Target, thioredoxin domain-containing protein 17 from Hymenoptera: MVRCLRLQGYENFLKYVDDLETAESVYILYTGTKLPDTGKSWCPDCVEADPFIEQGFEAAPEETQLIIVEVGDRSFWKDRNCPFRTNPITRLKVLPTLIKWNTEKRLEGDQLLKPELIDMLITEDD

Starting binder, a nanobody (VHH): DVQLVESGGGLVQPGGSLRLSCAASESISSVKMLAWYRQGPGEQRELVAVIRAGDFTNYADSVKGRFTISRDNAKNMVYLLMSNLRPEDTAVYYCNRFYSTPWGQGTQVTVSS

Co-folded model of the target and the binder:
Amino acid sequence: MVRCLRLQGYENFLKYVDDLETAESVYILYTGTKLPDTGKSWCPDCVEADPFIEQGFEAAPEETQLIIVEVGDRSFWKDRNCPFRTNPITRLKVLPTLIKWNTEKRLEGDQLLKPELIDMLITEDD
Amino acid sequence: DVQLVESGGGLVQPGGSLRLSCAASESISSVKMLAWYRQGPGEQRELVAVIRAGDFTNYADSVKGRFTISRDNAKNMVYLLMSNLRPEDTAVYYCNRFYSTPWGQGTQVTVSS
């Protein structure tokens, strides 16, 4: 079973990765924050990608970590100066974005609708 | 907590080079992420370089290709080698853990003809 952790917002993301142990594979999914009344993200592309991401990580090695970062509400994300867009580590352009931590590898937007790309990210980088 | 002290700033001409140093009071071998920030006149502090596990590095677009962050765990030092300096690089430079407070005094870099 993949270890999955959900974080809320930029400050919690920074705090978590500052001391993150990297002996095993760590993946970070950046996604729109869930709305309280629906339990689903305000980001329709993120909602569409979720089942493909879940399926991909079901096949991942047991030691794999998946960190899900809810970036904030839509207005926060749409701001050109959103820190997830400007930070050199994240440099996000689109949601959802899935990265392999401490590598250059990432999948963005509709790439996350393609199980073969998710599988490649999880397995081939090693 | 680890105390980090910056040094190596100064006045330099455009196109010049400087190496900033950051001395740690304790061993940094277990510190996962170390970073350089800068704050120009009237500006917000910005992250310019980070060094992570496996010596993986990230740079702000404004400095990529010109600045190099490195660490020497044996000497408890973090460095920022700055080359091809521009007037826009004028700032107080700070060394810190990636997400940590408080900030040190910093070291002033002034790029001026």

The site on the target combines a largely acidic stretch from Glu11 to Glu21, which also exposes Leu14 and Val17, with two loops. One presents the nonpolar Pro88 and Ile89 beside Arg91, and the other runs from Trp101 to Glu104. The nanobody starts with CDR3 against the helical part of the acidic stretch, CDR2 across both loops, and CDR1 reaching the target's Glu21 and Trp101.

Numbering is sequential along each chain and follows no antibody scheme. All structures and binding effects here are computed by a prediction model, not measured in a laboratory. Each design applies one or more swaps to the working design, the best binder so far.

## Design 1: Y99D

Y99D, in CDR3, is strongly disfavored by the calculation. The binder's Tyr99 lies along the target's Glu11, Leu14, Lys15 and Asp18 and hydrogen-bonds to Glu11, whereas the aspartate variant cannot be placed reliably. A likely cause is that a short, negative side chain gives up this packing while facing acidic neighbors.

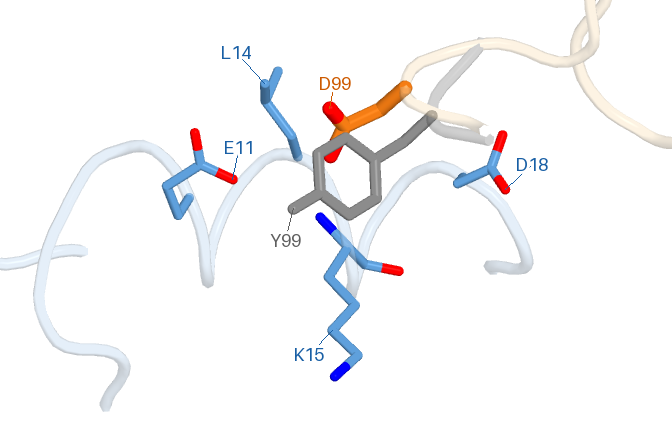
Y99D laid onto the earlier pose, with the old side chain in gray, the new one in orange, and target residues Glu11, Leu14, Lys15 and Asp18 in blue. Each close-up shows one of several predicted models, with close polar atoms joined by dashes; the text goes by what most predictions agree on, which may be fewer bonds.

## Design 2: V50P

The CDR2 swap V50P is predicted to be highly deleterious. Val50 rests against the target's Ile89, and with proline no dependable binding mode emerges. Proline is also nonpolar, but it restricts the backbone and lacks an amide hydrogen, so it may distort the strand supporting CDR2.

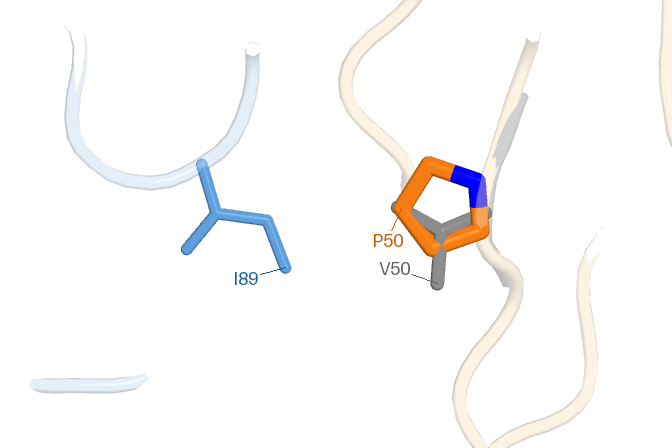
V50P overlaid on the earlier pose, beside target Ile89.

## Design 3: R52M, F56Y, N58K

Together, R52M, F56Y and N58K are far inferior by the score. In the working design, Arg52 contacts the target's Ile89, Trp101 and Asn102, hydrogen-bonding to the last. Phe56 covers target residues Asn102 to Glu104, and Asn58 meets the target's Pro88 and Ile89. The altered CDR2 yields no trustworthy complex, and no single swap can be blamed.

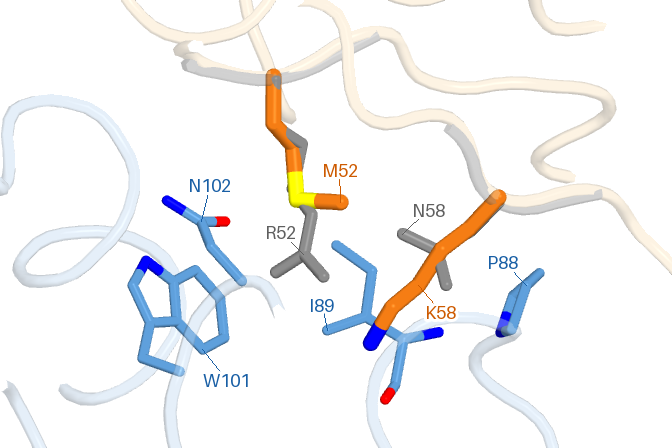
R52M and N58K on the earlier pose, with target Pro88, Ile89, Trp101 and Asn102.

## Design 4: V50I, R97S

V50I with R97S is predicted to destabilize the complex greatly, and the binder's placement becomes uncertain. Serine cannot keep the salt bridge from CDR3's Arg97 to the target's Asp18, while isoleucine adds bulk where Val50 already meets the target's Ile89. Either change could be responsible.

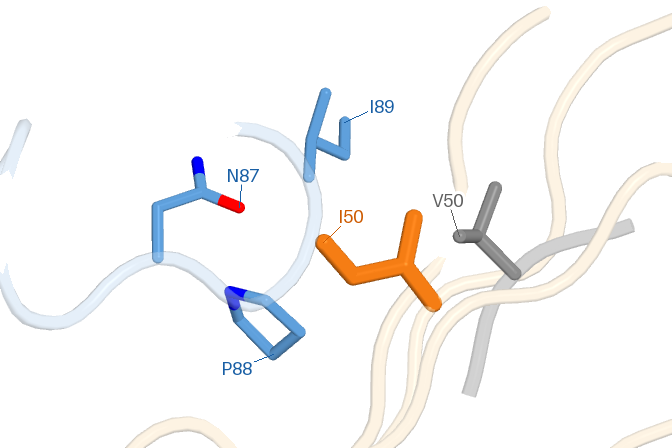
V50I beside target Asn87, Pro88 and Ile89.

## Design 5: Y99N

Y99N is predicted to be roughly neutral and is not kept. Asparagine touches only the target's Leu14, giving up the tyrosine's hydrogen bonds. Elsewhere, Arg52 leaves target Ile89 and Phe98 leaves target Val17. The contacts do not explain why this costs so little. Since asparagine and aspartate are similar in size, the contrast with Y99D points to charge as the problem there, more than loss of the ring.

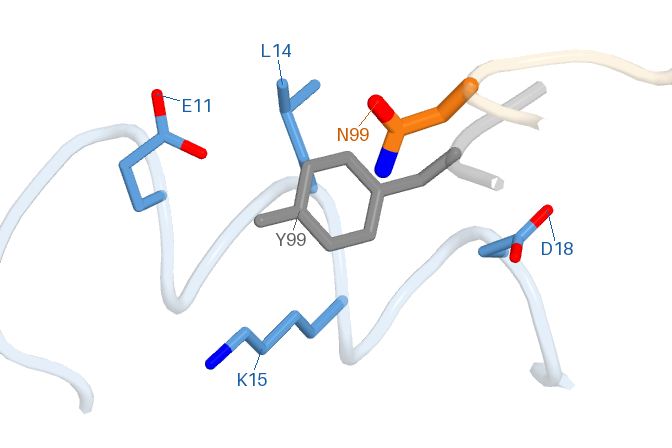
Y99N facing target Glu11, Leu14, Lys15 and Asp18.

## Design 6: G54K, F98L

The pair G54K and F98L is strongly favored by the calculation and gives the new working design. In CDR3, Phe98 touches the target's Leu14, Val17 and Ile89. Leucine keeps Leu14 and Ile89 but trades Val17 for Asp18, to which it also makes a backbone hydrogen bond. The binder's Arg97 gains packing against that aspartate, while Tyr99 loses its backbone bond to it and Arg52 leaves target Ile89.

The smaller side chain may let CDR3 settle better against the helix. Lys54, in CDR2, has no lasting target contact, but its charge could suit this acidic surface, so the credit cannot be divided.

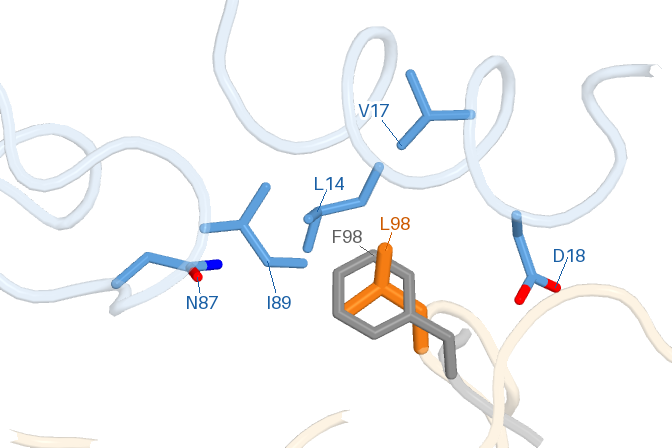
F98L among target Leu14, Val17, Asp18, Asn87 and Ile89.

## Design 7: R52M

On its own, R52M is far inferior by the score. Methionine still lies against the target's Trp101 and Asn102 but loses the arginine's hydrogen bond to Asn102. In CDR1, Lys32 and Met33 also lose their packing with target Asp19 and Asp18, respectively. The polar link to Asn102 may help seat the whole binder.

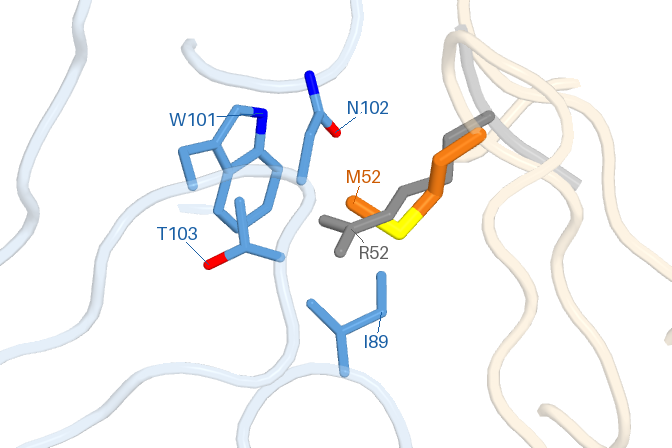
R52M with target Ile89, Trp101, Asn102 and Thr103.

## Design 8: F56L, Y59K, Y99L

The calculation heavily disfavors F56L, Y59K and Y99L together, and finds no convincing arrangement. All remove aromatic rings: Phe56 covers the target's Asn102 loop, Tyr59 bonds through its backbone to target Arg91, and Tyr99 lines the helix. Lost packing or a lysine near Arg91 could contribute.

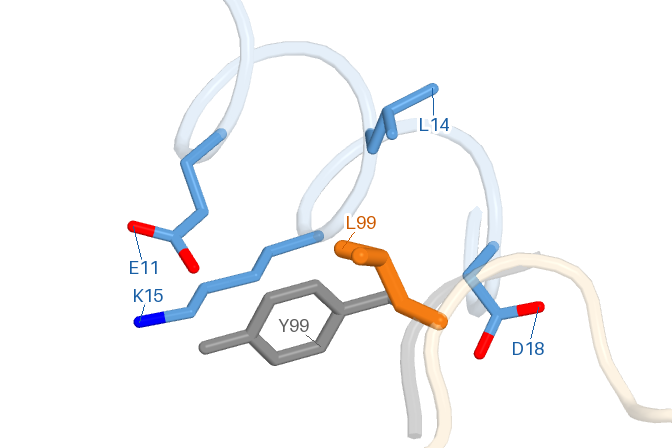
Y99L against target Glu11, Leu14, Lys15 and Asp18.

## Design 9: R52G, F56Y, N58Q

Combining R52G, F56Y and N58Q is predicted to be severely deleterious, with no reliable docking. Glycine removes the side chain that meets the target's Trp101 and Asn102, and may loosen CDR2. The other swaps look milder, but both enlarge residues already touching the target's loops.

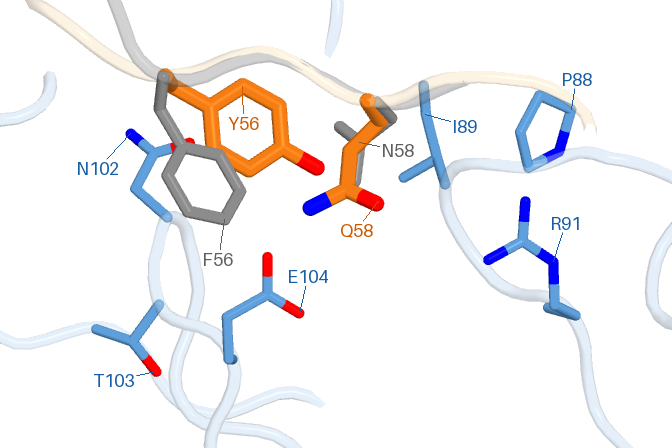
F56Y and N58Q on the earlier pose, with target Pro88, Ile89, Arg91 and Asn102 to Glu104.

## Design 10: A53P, N58A, L98Y

A large destabilization is predicted for A53P, N58A and L98Y, and the bound geometry is unresolved. Proline constrains CDR2 where Ala53 touches target Thr22, and alanine shortens the reach of position 58 toward target Pro88 and Ile89. Tyrosine brings a bulky, polar-tipped ring to the contact with target Leu14 and Ile89. Their separate costs are unknown.

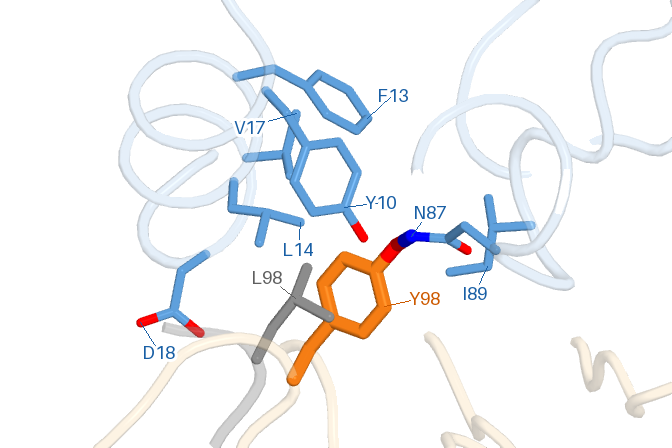
L98Y among target residues including Leu14, Val17, Asp18 and Ile89.

## Design 11: R52M, F56L

R52M paired with F56L is markedly inferior by the score. Leu56 keeps the phenylalanine's partners, and Met52 touches the target's Ile89, Trp101 and Asn102 without the hydrogen bond. Tyr99 regains its backbone bond to target Asp18, while Lys32 leaves target Asp19. R52M alone is already costly, so this says little about leucine at position 56.

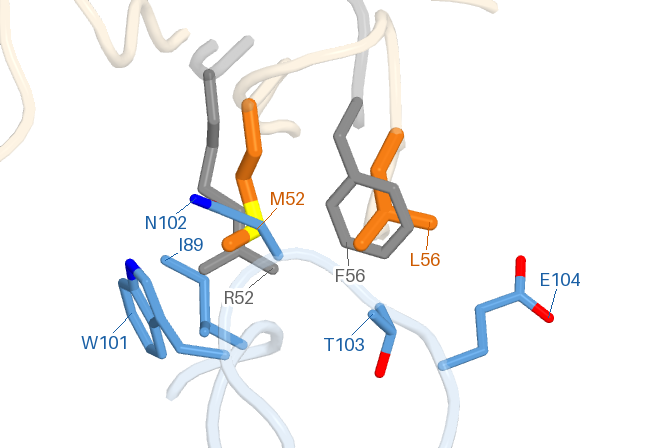
R52M and F56L with target Ile89 and Trp101 to Glu104.

## Design 12: M33I

The CDR1 swap M33I is predicted to be beneficial and joins G54K and F98L in the working design. Met33 sits against the target's Val17, Asp18 and Trp101, which isoleucine only grazes. The contacts therefore do not explain the gain. Possibly a shorter, stiffer side chain relieves crowding or steadies the loop.

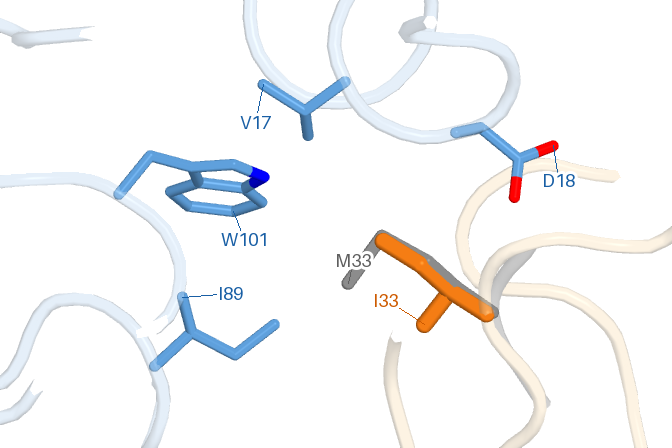
M33I near target Val17, Asp18, Ile89 and Trp101.

## Design 13: I33M, R52M, Y99E

The set I33M, R52M and Y99E is strongly disfavored by the calculation, leaving no credible bound model. It undoes the preceding gain, removes the arginine's bond to target Asn102, and puts a carboxylate near target Glu11 and Asp18. Repulsion would fit the Y99D result, although it is not isolated here.

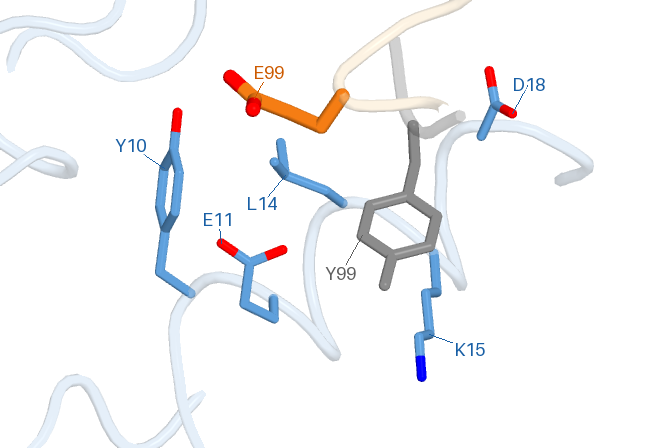
Y99E on the earlier pose, with target Tyr10, Glu11, Leu14, Lys15 and Asp18.

## Design 14: I33M, R52M, L98F

I33M, R52M and L98F are predicted to destabilize the complex substantially. Met33 touches target Trp101, and Met52 adds target Ile89 but loses the Asn102 hydrogen bond. Phe98 keeps the target's Leu14 and Ile89 while losing both packing and backbone bonding to Asp18. Arg97 and Lys32 also lose packing against target Asp18 and Asp19, respectively, suggesting a poorer fit along the helix.

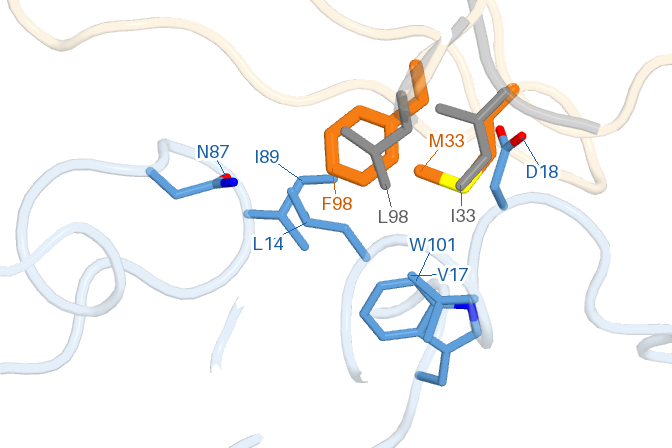
L98F and I33M with target Leu14, Val17, Asp18, Asn87, Ile89 and Trp101.

## Design 15: I33D, F56L, Y59F

By the score, the design with I33D, F56L and Y59F is far inferior, and its orientation is uncertain. Aspartate near the target's Val17, Asp18 and Trp101 is a plausible culprit, since neither nonpolar nor acidic neighbors suit it. The CDR2 swaps, facing the target's Asn102 loop and Arg91, may also contribute.

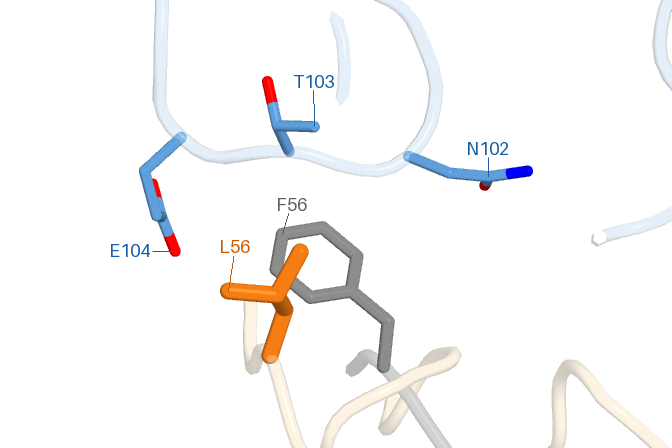
F56L beside target Asn102, Thr103 and Glu104.

## Design 16: N58D, R97H, L98N

N58D, R97H and L98N are jointly predicted to be very deleterious, and no well-defined complex results. Histidine, shorter and mostly uncharged, is a poor substitute in Arg97's salt bridges to target Asp18 and Asp19. The other swaps place a charge by target Pro88 and Ile89 and a polar amide by target Leu14, probably poor matches for those nonpolar surfaces.

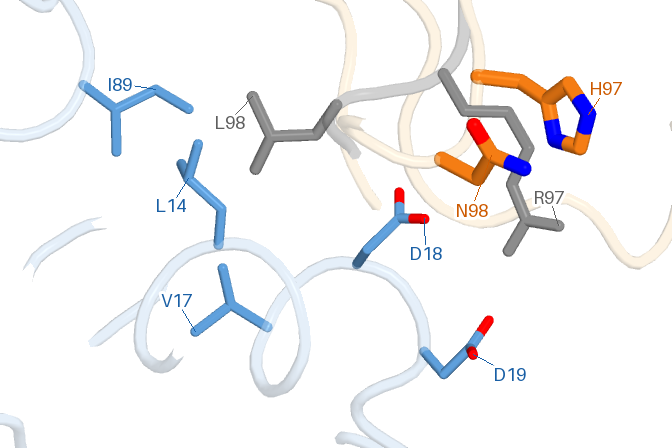
L98N and R97H on the earlier pose, with target Leu14, Val17, Asp18, Asp19 and Ile89.

## Design 17: N58F

The single swap N58F is heavily disfavored by the calculation. Asn58 fits against the target's Pro88 and Ile89, but the phenylalanine variant has no settled position. Although that patch is nonpolar, a large, rigid ring may not fit the available space.

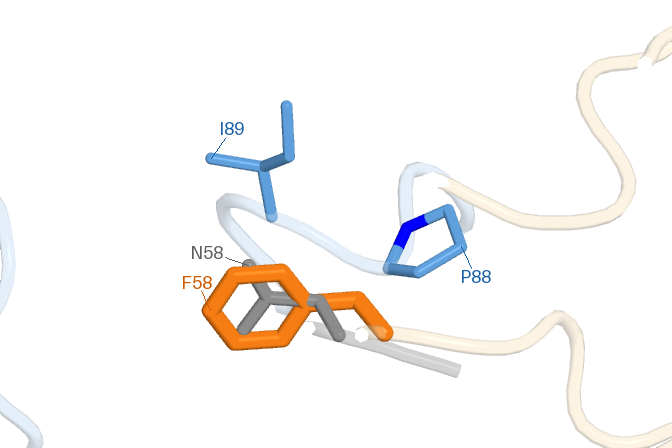
N58F next to target Pro88 and Ile89.

## Design 18: V31I, R52M, N58L

V31I, R52M and N58L together are predicted to stabilize the complex, and all enter the working design. Leu58 keeps the contacts with target Pro88 and Ile89, offering a nonpolar side chain close to asparagine in size. Ile31, in CDR1, makes no persistent contact, like the valine before it.

Met52 lies against the target's Trp101 and Asn102, and the backbone of binder Ala53 now hydrogen-bonds to Asn102. This replacement bond may explain why losing the arginine is tolerated here, though no swap can be credited alone.

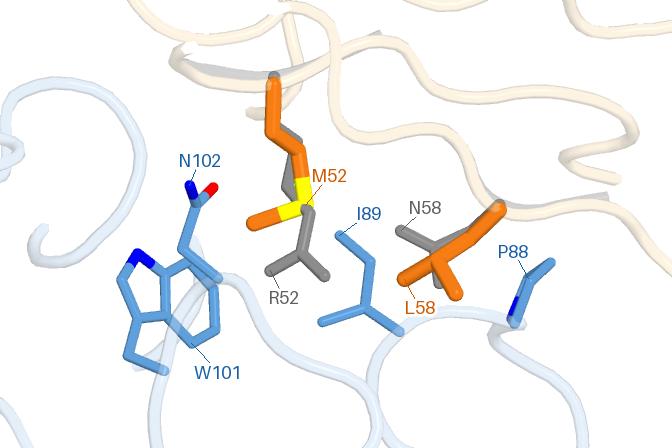
R52M and N58L with target Pro88, Ile89, Trp101 and Asn102.

## Design 19: L58G, Y99R

L58G with Y99R is much inferior by the score. Gly58 loses target Ile89 and only brushes Pro88 and Arg91. Arg99 keeps the target's Lys15 and Asp18 but loses Glu11 and Leu14. Although Met52 gains target Ile89, Ala53 loses its bond to target Asn102 and Leu98 comes away from target Asp18. Both CDR2 and CDR3 appear less well seated.

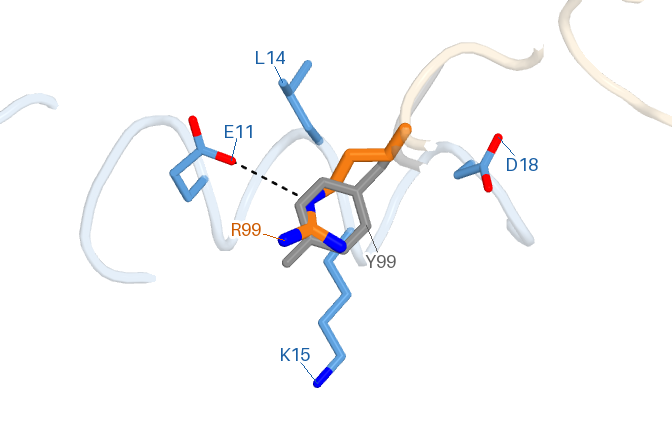
Y99R facing target Glu11, Leu14, Lys15 and Asp18.

## The final design and what the target wants

Design 18 is the best overall. It carries V31I, M33I, R52M, G54K, N58L and F98L, and is far superior to the starting nanobody by the score.

Final sequence: DVQLVESGGGLVQPGGSLRLSCAASESISSIKILAWYRQGPGEQRELVAVIMAKDFTLYADSVKGRFTISRDNAKNMVYLLMSNLRPEDTAVYYCNRLYSTPWGQGTQVTVSS

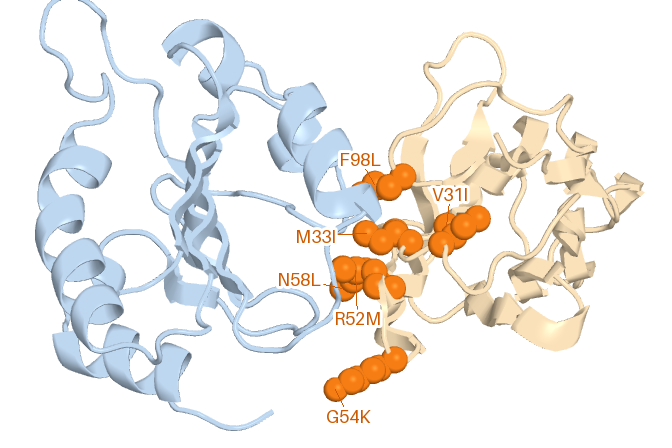
The final complex, with the target in pale blue, the binder in pale orange, and side chains that differ from the start as orange spheres.

Along the target's acidic stretch, the predictions favor positive charge beside moderately sized nonpolar side chains. In the confidently modelled final interface, binder Lys32 pairs with target Glu21, and Arg97 with target Asp18 and Asp19. Leu98 spans the target's Leu14 and Ile89 while its backbone bonds to Asp18. Binder position 99 accepts tyrosine or, in the starting background, asparagine, and position 33 does better with isoleucine than methionine.

At the loops, the favored design sets binder Leu47, Val50 and Leu58 against target Pro88 and Ile89, with framework Asp61 pairing with target Arg91. Met52 and Phe56 cover the target's Trp101 to Glu104. Every working design also has a hydrogen bond to target Asn102, from either Arg52 or the Ala53 backbone.

The predictions argue most directly against aspartate at binder position 99, proline at 50, phenylalanine at 58, and losing Arg52 with nothing else bonding to target Asn102. With less certainty, because the swaps come in groups, they also discourage an acid at 33, glycine at 58, tyrosine or asparagine at 98, and giving up Arg97.